The target is a DUF4410 domain-containing protein from Pseudomonadota: MSKKKMLTAIVAVGLGMGVSHAAAQTAPCELHIWPAERMNSMTTGLLGGGLLDSALHGKKDARNKAQMASALDSPTQLDLLQSLDLKTLLSLPADIQVVRHEQPLERHSMNKVKTRRSDSKAACYSELIVADVFYQKAAIYGRSLKTLFMVRDFGSDDKIDFEYKAWGGNGLKLFPPKEGEDTVAALDELGTVFKKNFEEFAKNERTAVAARPKVAAK

The starting binder is a nanobody, numbered sequentially along its chain: QVQLQESGGGLVQAGGSLRLSCAASGRISSPKVMGWYRQAPGKERELVATITRAGDTDYADSVRGRFTIARDNAKNTVYLQMNSLNPEDTAVYYCNAVAWSGSGAGLGDYWGQGTQVTVSS

The predicted pose of the binder on its target:
Amino acid sequence: MSKKKMLTAIVAVGLGMGVSHAAAQTAPCELHIWPAERMNSMTTGLLGGGLLDSALHGKKDARNKAQMASALDSPTQLDLLQSLDLKTLLSLPADIQVVRHEQPLERHSMNKVKTRRSDSKAACYSELIVADVFYQKAAIYGRSLKTLFMVRDFGSDDKIDFEYKAWGGNGLKLFPPKEGEDTVAALDELGTVFKKNFEEFAKNERTAVAARPKVAAK
Amino acid sequence: QVQLQESGGGLVQAGGSLRLSCAASGRISSPKVMGWYRQAPGKERELVATITRAGDTDYADSVRGRFTIARDNAKNTVYLQMNSLNPEDTAVYYCNAVAWSGSGAGLGDYWGQGTQVTVSS
Repeated sequence: MSKKKMLTAIVAVGLGMGVSHAAAQTAPCELHIWPAERMNSMTTGLLGGGLLDSALHGKKDARNKAQMASALDSPTQLDLLQSLDLKTLLSLPADIQVVRHEQPLERHSMNKVKTRRSDSKAACYSELIVADVFYQKAAIYGRSLKTLFMVRDFGSDDKIDFEYKAWGGNGLKLFPPKEGEDTVAALDELGTVFKKNFEEFAKNERTAVAARPKVAAK
Repeated sequence: QVQLQESGGGLVQAGGSLRLSCAASGRISSPKVMGWYRQAPGKERELVATITRAGDTDYADSVRGRFTIARDNAKNTVYLQMNSLNPEDTAVYYCNAVAWSGSGAGLGDYWGQGTQVTVSS
């Protein structure tokens, strides 16, 4: 049950106490957020990912994954999301309550489970799931961080009314750091680009919601 | 019951202007999307313009540059400024909102009753 913010604003101070008429008020909308369990790194050299290329880059990818896991752990991902204006970015009601979940969802179940992933009974209920965090370097295109997000808006019969899953992806200039380079700045860049990836995802989500099929009035 | 109330329709000469308004009433969350659709006699309802709560706009090609959509999030109200009207703009104009109702219905579409716009040649 959301807090009754109106009780402090209700000036039924004094005499009206015996006839407490609670204003007809909807429970706050809830947005539930989960971090990613999965992190990946792929470096493809001039050999295009063939056998020799894999042998040359496998250790680099393992190091990158370890640094990503340190810089973008579950609490950090959630903190980064909550540092953004999620209600504006996802076009959610102004009174949205964010409910964070520290334990990642299993990636394999994300497309199979079509019911709520929380126990919440809120009538206005959405989910934001970070599904994957992926570093990529290709010889021609440079370095990037890609992030897979999913938003699920629940409808009237507790079914998903709208679902949008897409990558956000932006380039990296500092990560991964070479020997002697500023490691702190490189790891901070991951957080900055994680937020840019979400802003990109959110813009595309808003466009997709606006284009969704409509039920005719008649 | 959630209702969308359109206003601002009417009869106007070609080249003229109209401004449509639509306010949402009842228990409704701030809409994710508001928009205008139109239906001419014998035709299917078509998109005119949409605007998200964040202000992203989209327009049908036939109205781009002549029509402007805007919204007031605090009032749950959307506007359509229609300039340089021609007879092919004659239609019933419908307001649409994508929102959660306060009665626990989840995310859904809400439609107004429509307002007639008639452009005389």

All structures and binding effects here are computed, not measured, and may be mistaken.

## Position 32

What does swapping the binder's lysine 32 to arginine do in CDR1? Predicted affinity falls, so the starting design remains the running best.

Like lysine, arginine forms salt bridges with the target's Asp153 and Glu205, and it adds a hydrogen bond to the backbone of target Ser91. The cost may lie in CDR3, where Val98 leaves target Arg212 and Leu107 leaves target Asp153.

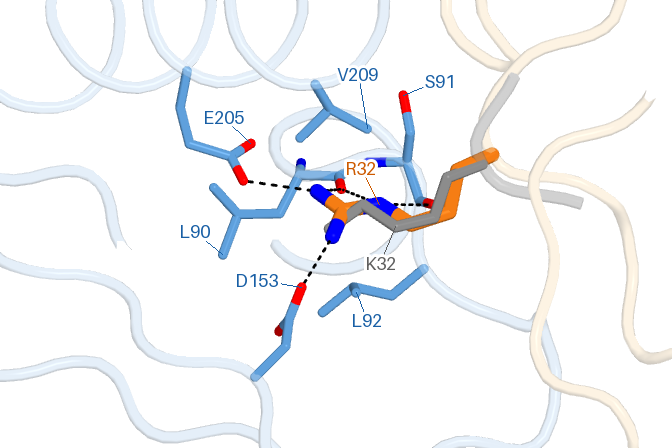
Lysine 32 to arginine near target Ser91, Asp153 and Glu205, with the old side chain gray, the new one orange and target residues blue. Throughout, dashed lines are the polar contacts of just the one model drawn; some don't hold up in repeat predictions, and the text doesn't count them.

## Position 106

How does glycine 106 to histidine fare in CDR3? Predicted affinity holds level, and the swap is not kept.

Glycine only grazes the target around Phe154 and Ser156. Histidine finds no lasting partner, and the binder adopts a different pose.

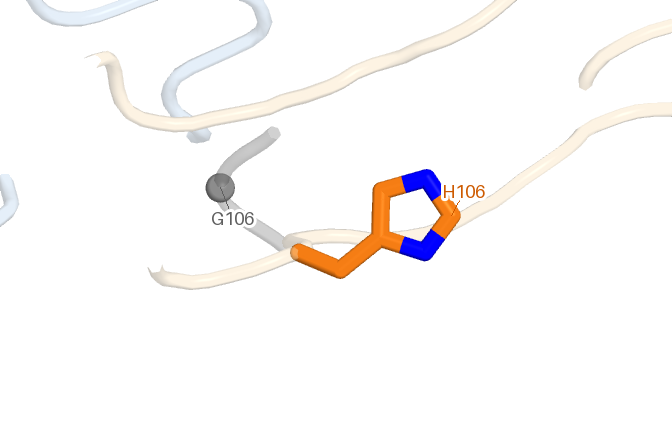
Glycine 106 to histidine, with the old binder laid onto the new pose and no target residue close enough to draw.

## Position 53

What follows from arginine 53 to serine in CDR2? The swap is predicted to stabilize the complex, and this variant becomes the running best.

Arginine rests on the target's Ser91 and hydrogen-bonds to the backbone of its Leu92. Serine instead bonds to Ser91. A short polar side chain may suit this spot because it gives up less freedom of movement on binding.

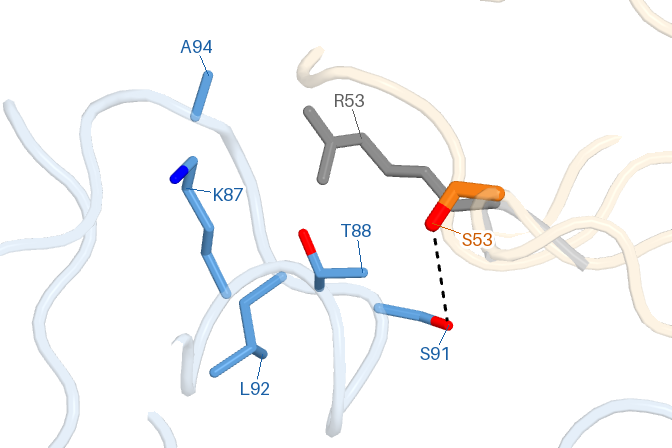
Arginine 53 to serine beside target Ser91 and Leu92.

## Position 29

Does serine 29 to tyrosine in CDR1 make a difference? No real change in affinity is expected, so serine stays.

Tyrosine keeps serine's contact with the target's Pro93, reaches its Cys29 and hydrogen-bonds to its Asp95. Meanwhile the binder's Trp100 loses contact with target Asp153, which may offset these gains.

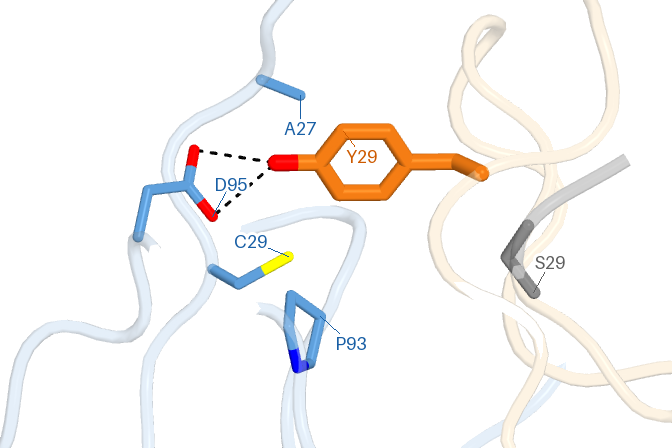
Serine 29 to tyrosine near target Cys29, Pro93 and Asp95.

## Positions 102 and 108

What happens with glycine 102 to valine and glycine 108 to arginine together in CDR3? The pair is expected to reduce affinity and is dropped.

Val102 merely brushes the target's Thr26, and Arg108 loses glycine's faint contact with target Arg212. The binder's Leu107 also loses its backbone hydrogen bond with target Phe154. The loop may need the flexibility of glycine, though neither swap can be blamed individually.

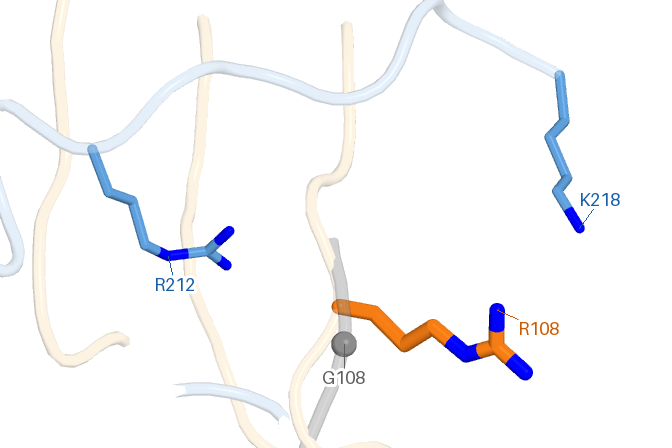
Glycine 108 to arginine near target Arg212 and Lys218.

## An aromatic side chain at 98

What comes of valine 98 to tyrosine in CDR3? Predicted affinity rises sharply, making this variant the running best.

Valine touches only the target's Arg212. Tyrosine also lies against the target's Val209 and Asp161 and hydrogen-bonds to the latter. Its broad ring probably fills space that valine leaves open, outweighing the loss of the salt bridge between binder Asp109 and target Lys214.

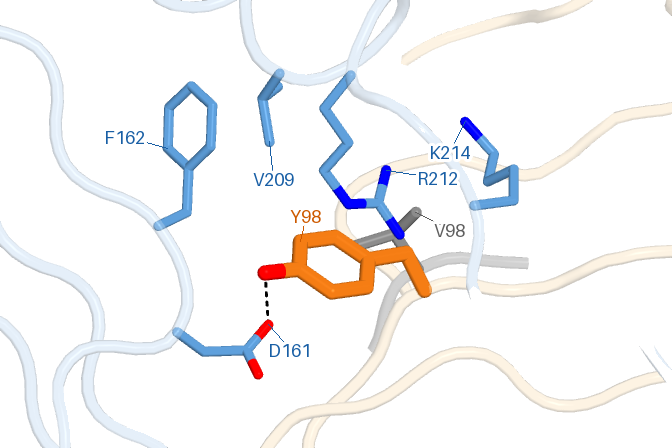
Valine 98 to tyrosine among target Asp161, Val209 and Arg212.

## A positive charge at 98

How does tyrosine 98 to arginine compare? It is predicted to destabilize the complex greatly, so tyrosine stays.

Arginine pairs with the target's Asp161 but brings its positive charge close to target Arg212, a likely source of repulsion. The ring's packing disappears, the pose shifts, and the binder's Asp109 loses its salt bridge to Arg212.

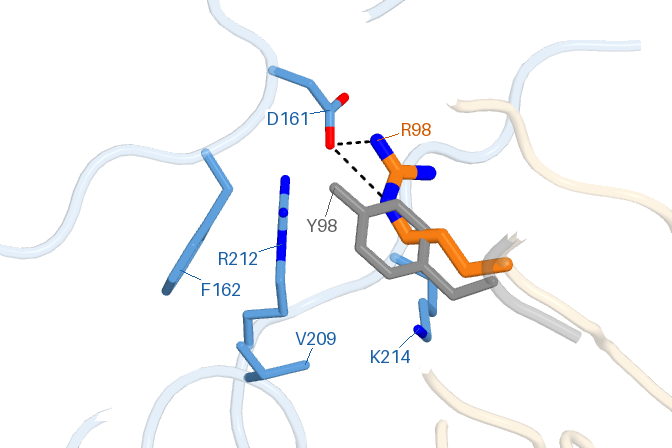
Tyrosine 98 to arginine near target Asp161 and Arg212.

## A negative charge at 98

And what about tyrosine 98 to glutamate? Predicted affinity falls steeply, and the running best stands.

Glutamate forms salt bridges with the target's Arg212 and Lys214, but sits near its negative Asp161 and gives up the packing on its Val209. With both charges lining this site, either charge on the binder seems to meet repulsion.

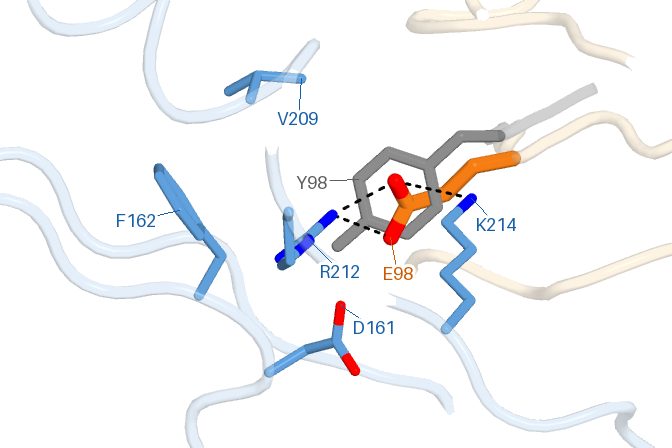
Tyrosine 98 to glutamate near target Asp161, Arg212 and Lys214.

## A branched side chain at 98

What is the effect of tyrosine 98 to isoleucine? This swap is expected to reduce affinity substantially and is set aside.

Like valine, isoleucine touches only the target's Arg212, leaving its Asp161 and Val209 out of reach. Hydrophobicity alone appears insufficient here.

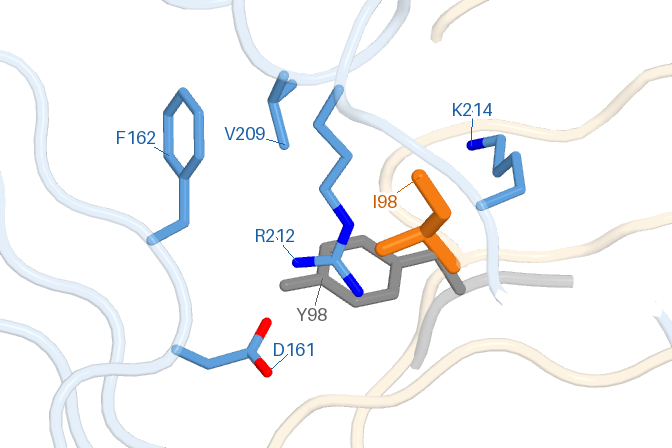
Tyrosine 98 to isoleucine near target Asp161, Val209 and Arg212.

## Leucine at 98

Does moving the branch point, with tyrosine 98 to leucine, change the picture? Predicted affinity falls, though less than with isoleucine, and tyrosine remains.

Leucine also reaches only the target's Arg212. Its milder penalty may reflect the bonds that binder Asn96 and Asp109 regain with target Lys214.

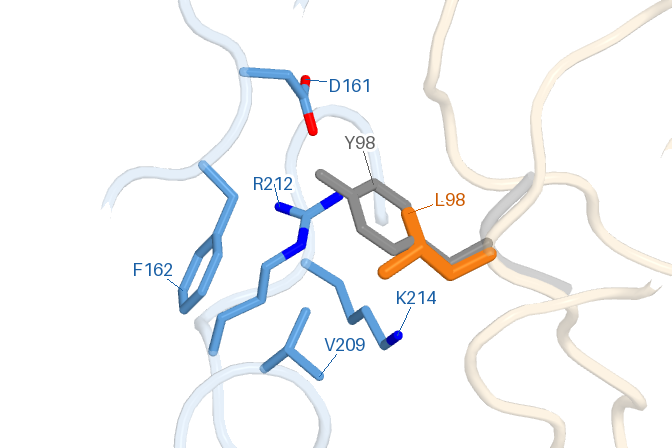
Tyrosine 98 to leucine near target Arg212 and Lys214.

## Positions 54 and 96

What do alanine 54 to glutamine in CDR2 and asparagine 96 to histidine in CDR3 do together? They are predicted to destabilize the complex, and neither is carried forward.

The larger side chains find no new partners: position 54 still rests on the target's Thr88 and Arg206, and position 96 on its Lys214. Binder Lys32 loses a hydrogen bond to the backbone of target Ser91, but the contacts do not single out either swap.

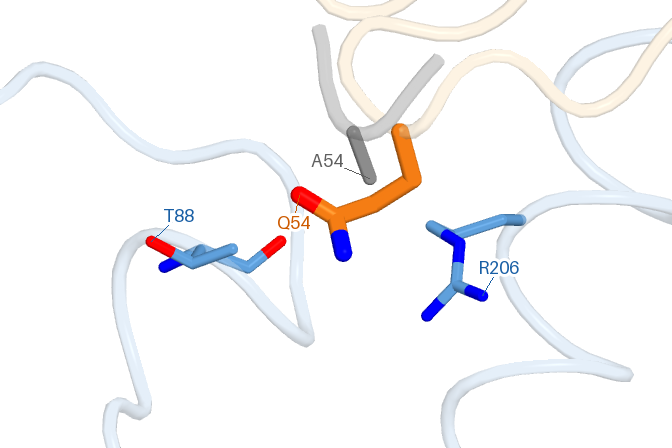
Alanine 54 to glutamine beside target Thr88 and Arg206.

## Position 109

How does aspartate 109 to glutamate play out in CDR3? Predicted affinity falls, so aspartate is retained.

Glutamate preserves the salt bridge with the target's Arg212 but no longer lies against its Lys214. The shorter acid seems to fit better between these basic residues.

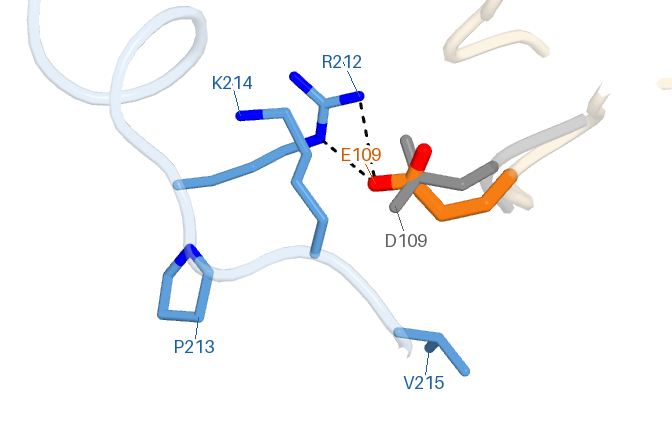
Aspartate 109 to glutamate near target Arg212 and Lys214.

## Position 105

Does alanine 105 to glutamine in CDR3 matter? Predicted affinity is essentially unchanged, and alanine stays.

Alanine only skims the target's Ser156. Glutamine hydrogen-bonds to that residue through its own backbone, so the longer side chain apparently adds little.

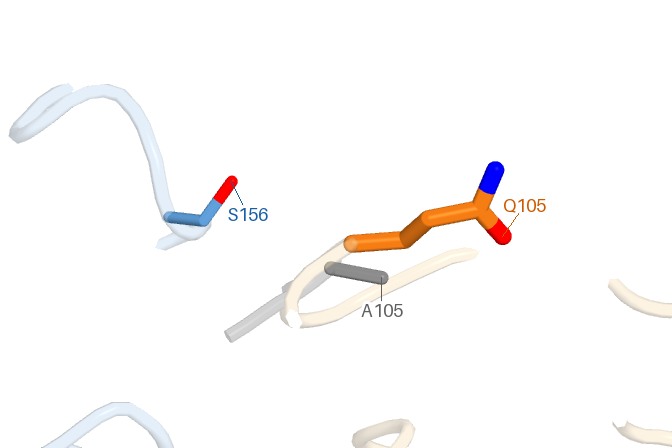
Alanine 105 to glutamine beside target Ser156.

## Positions 29 and 32

What happens when serine 29 to tyrosine and lysine 32 to arginine are combined in CDR1? The pair is expected to enhance affinity, and this variant takes over as the running best.

Tyr29 now spreads across the target's Thr26, Cys29, Pro93 and Cys124 and hydrogen-bonds to the backbone of its Ala27. Arg32 bridges target Asp153 and Glu205, whereas lysine in the previous running best pairs only with Asp153. Binder Asp109 also regains its salt bridge with target Lys214.

Neither swap helps alone in the earlier variants, which both lack Tyr98. The predicted gain could therefore come from cooperation between the swaps or from their changed surroundings.

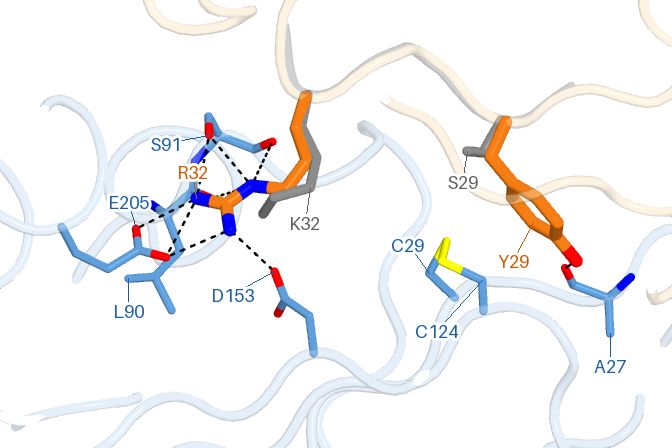
Serine 29 to tyrosine and lysine 32 to arginine near target Ala27, Cys29, Cys124, Asp153 and Glu205.

## Positions 56 and 109

What results from aspartate 56 to threonine in CDR2 with aspartate 109 to asparagine in CDR3? Predicted affinity falls a long way, and both aspartates stay.

Thr56 still touches the target's Arg206 but cannot form a salt bridge. Asn109 loses the bridges to target Arg212 and Lys214, and binder Asn96 and Trp111 also come away from Lys214. This basic stretch appears to need acidic partners, although each swap's share is unknown.

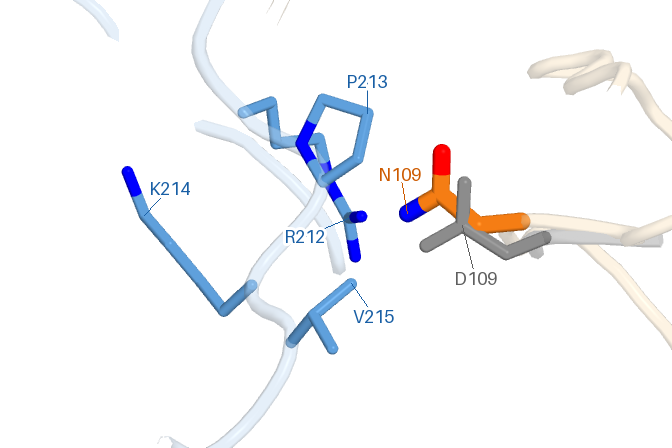
Aspartate 109 to asparagine near target Arg212 and Lys214.

## The hydroxyl at 98

What changes with tyrosine 98 to phenylalanine? Predicted affinity stays about the same, and the running best keeps tyrosine.

Phenylalanine loses contact with the target's Asp161, hydrogen bond included, but still covers its Val209 and Arg212 and now meets its Phe162. This suggests that the ring matters more than the hydroxyl.

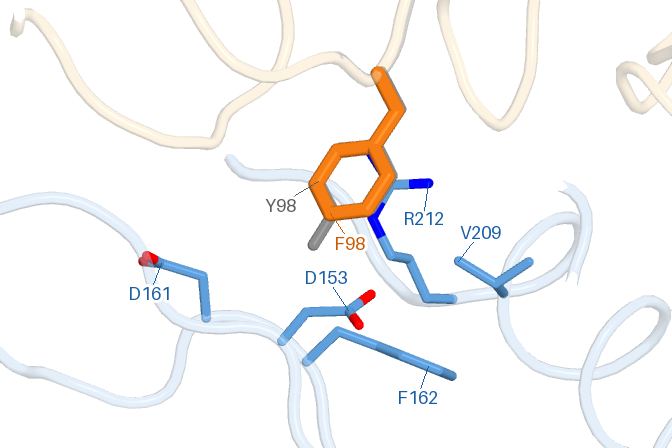
Tyrosine 98 to phenylalanine among target Asp161, Phe162, Val209 and Arg212.

## What this target wants

The best design overall carries serine 29 to tyrosine, lysine 32 to arginine, arginine 53 to serine and valine 98 to tyrosine. Its modelled interface is confident, and its predicted affinity is far above that of the start.

Its sequence is: QVQLQESGGGLVQAGGSLRLSCAASGRIYSPRVMGWYRQAPGKERELVATITSAGDTDYADSVRGRFTIARDNAKNTVYLQMNSLNPEDTAVYYCNAYAWSGSGAGLGDYWGQGTQVTVSS

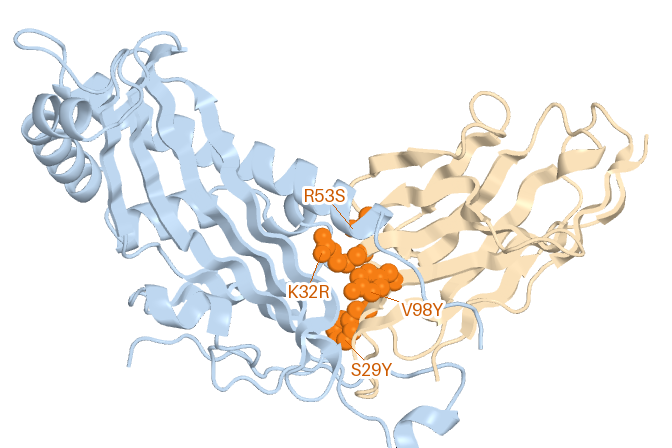
The final complex, with the target pale blue, the binder pale orange and the side chains that differ from the start as orange spheres.

The predictions favor an uncharged aromatic ring at binder position 98, against the target's Val209 and Arg212. They favor serine at 53 beside target Ser91 and, with those in place, Tyr29 on the patch around target Pro93 together with Arg32 facing target Asp153 and Glu205. Aspartates at 56 and 109 complement the target's Arg206, Arg212 and Lys214. The binder's Trp100, Leu107 and Trp111 supply further packing, though no variant tests them.

The predictions argue against charged or aliphatic side chains at 98, lengthening Asp109, and neutralizing Asp56 and Asp109 together. Added bulk brings no predicted benefit at 105 or 106, and the larger pairs tried at 102 and 108 and at 54 and 96 are expected to reduce affinity.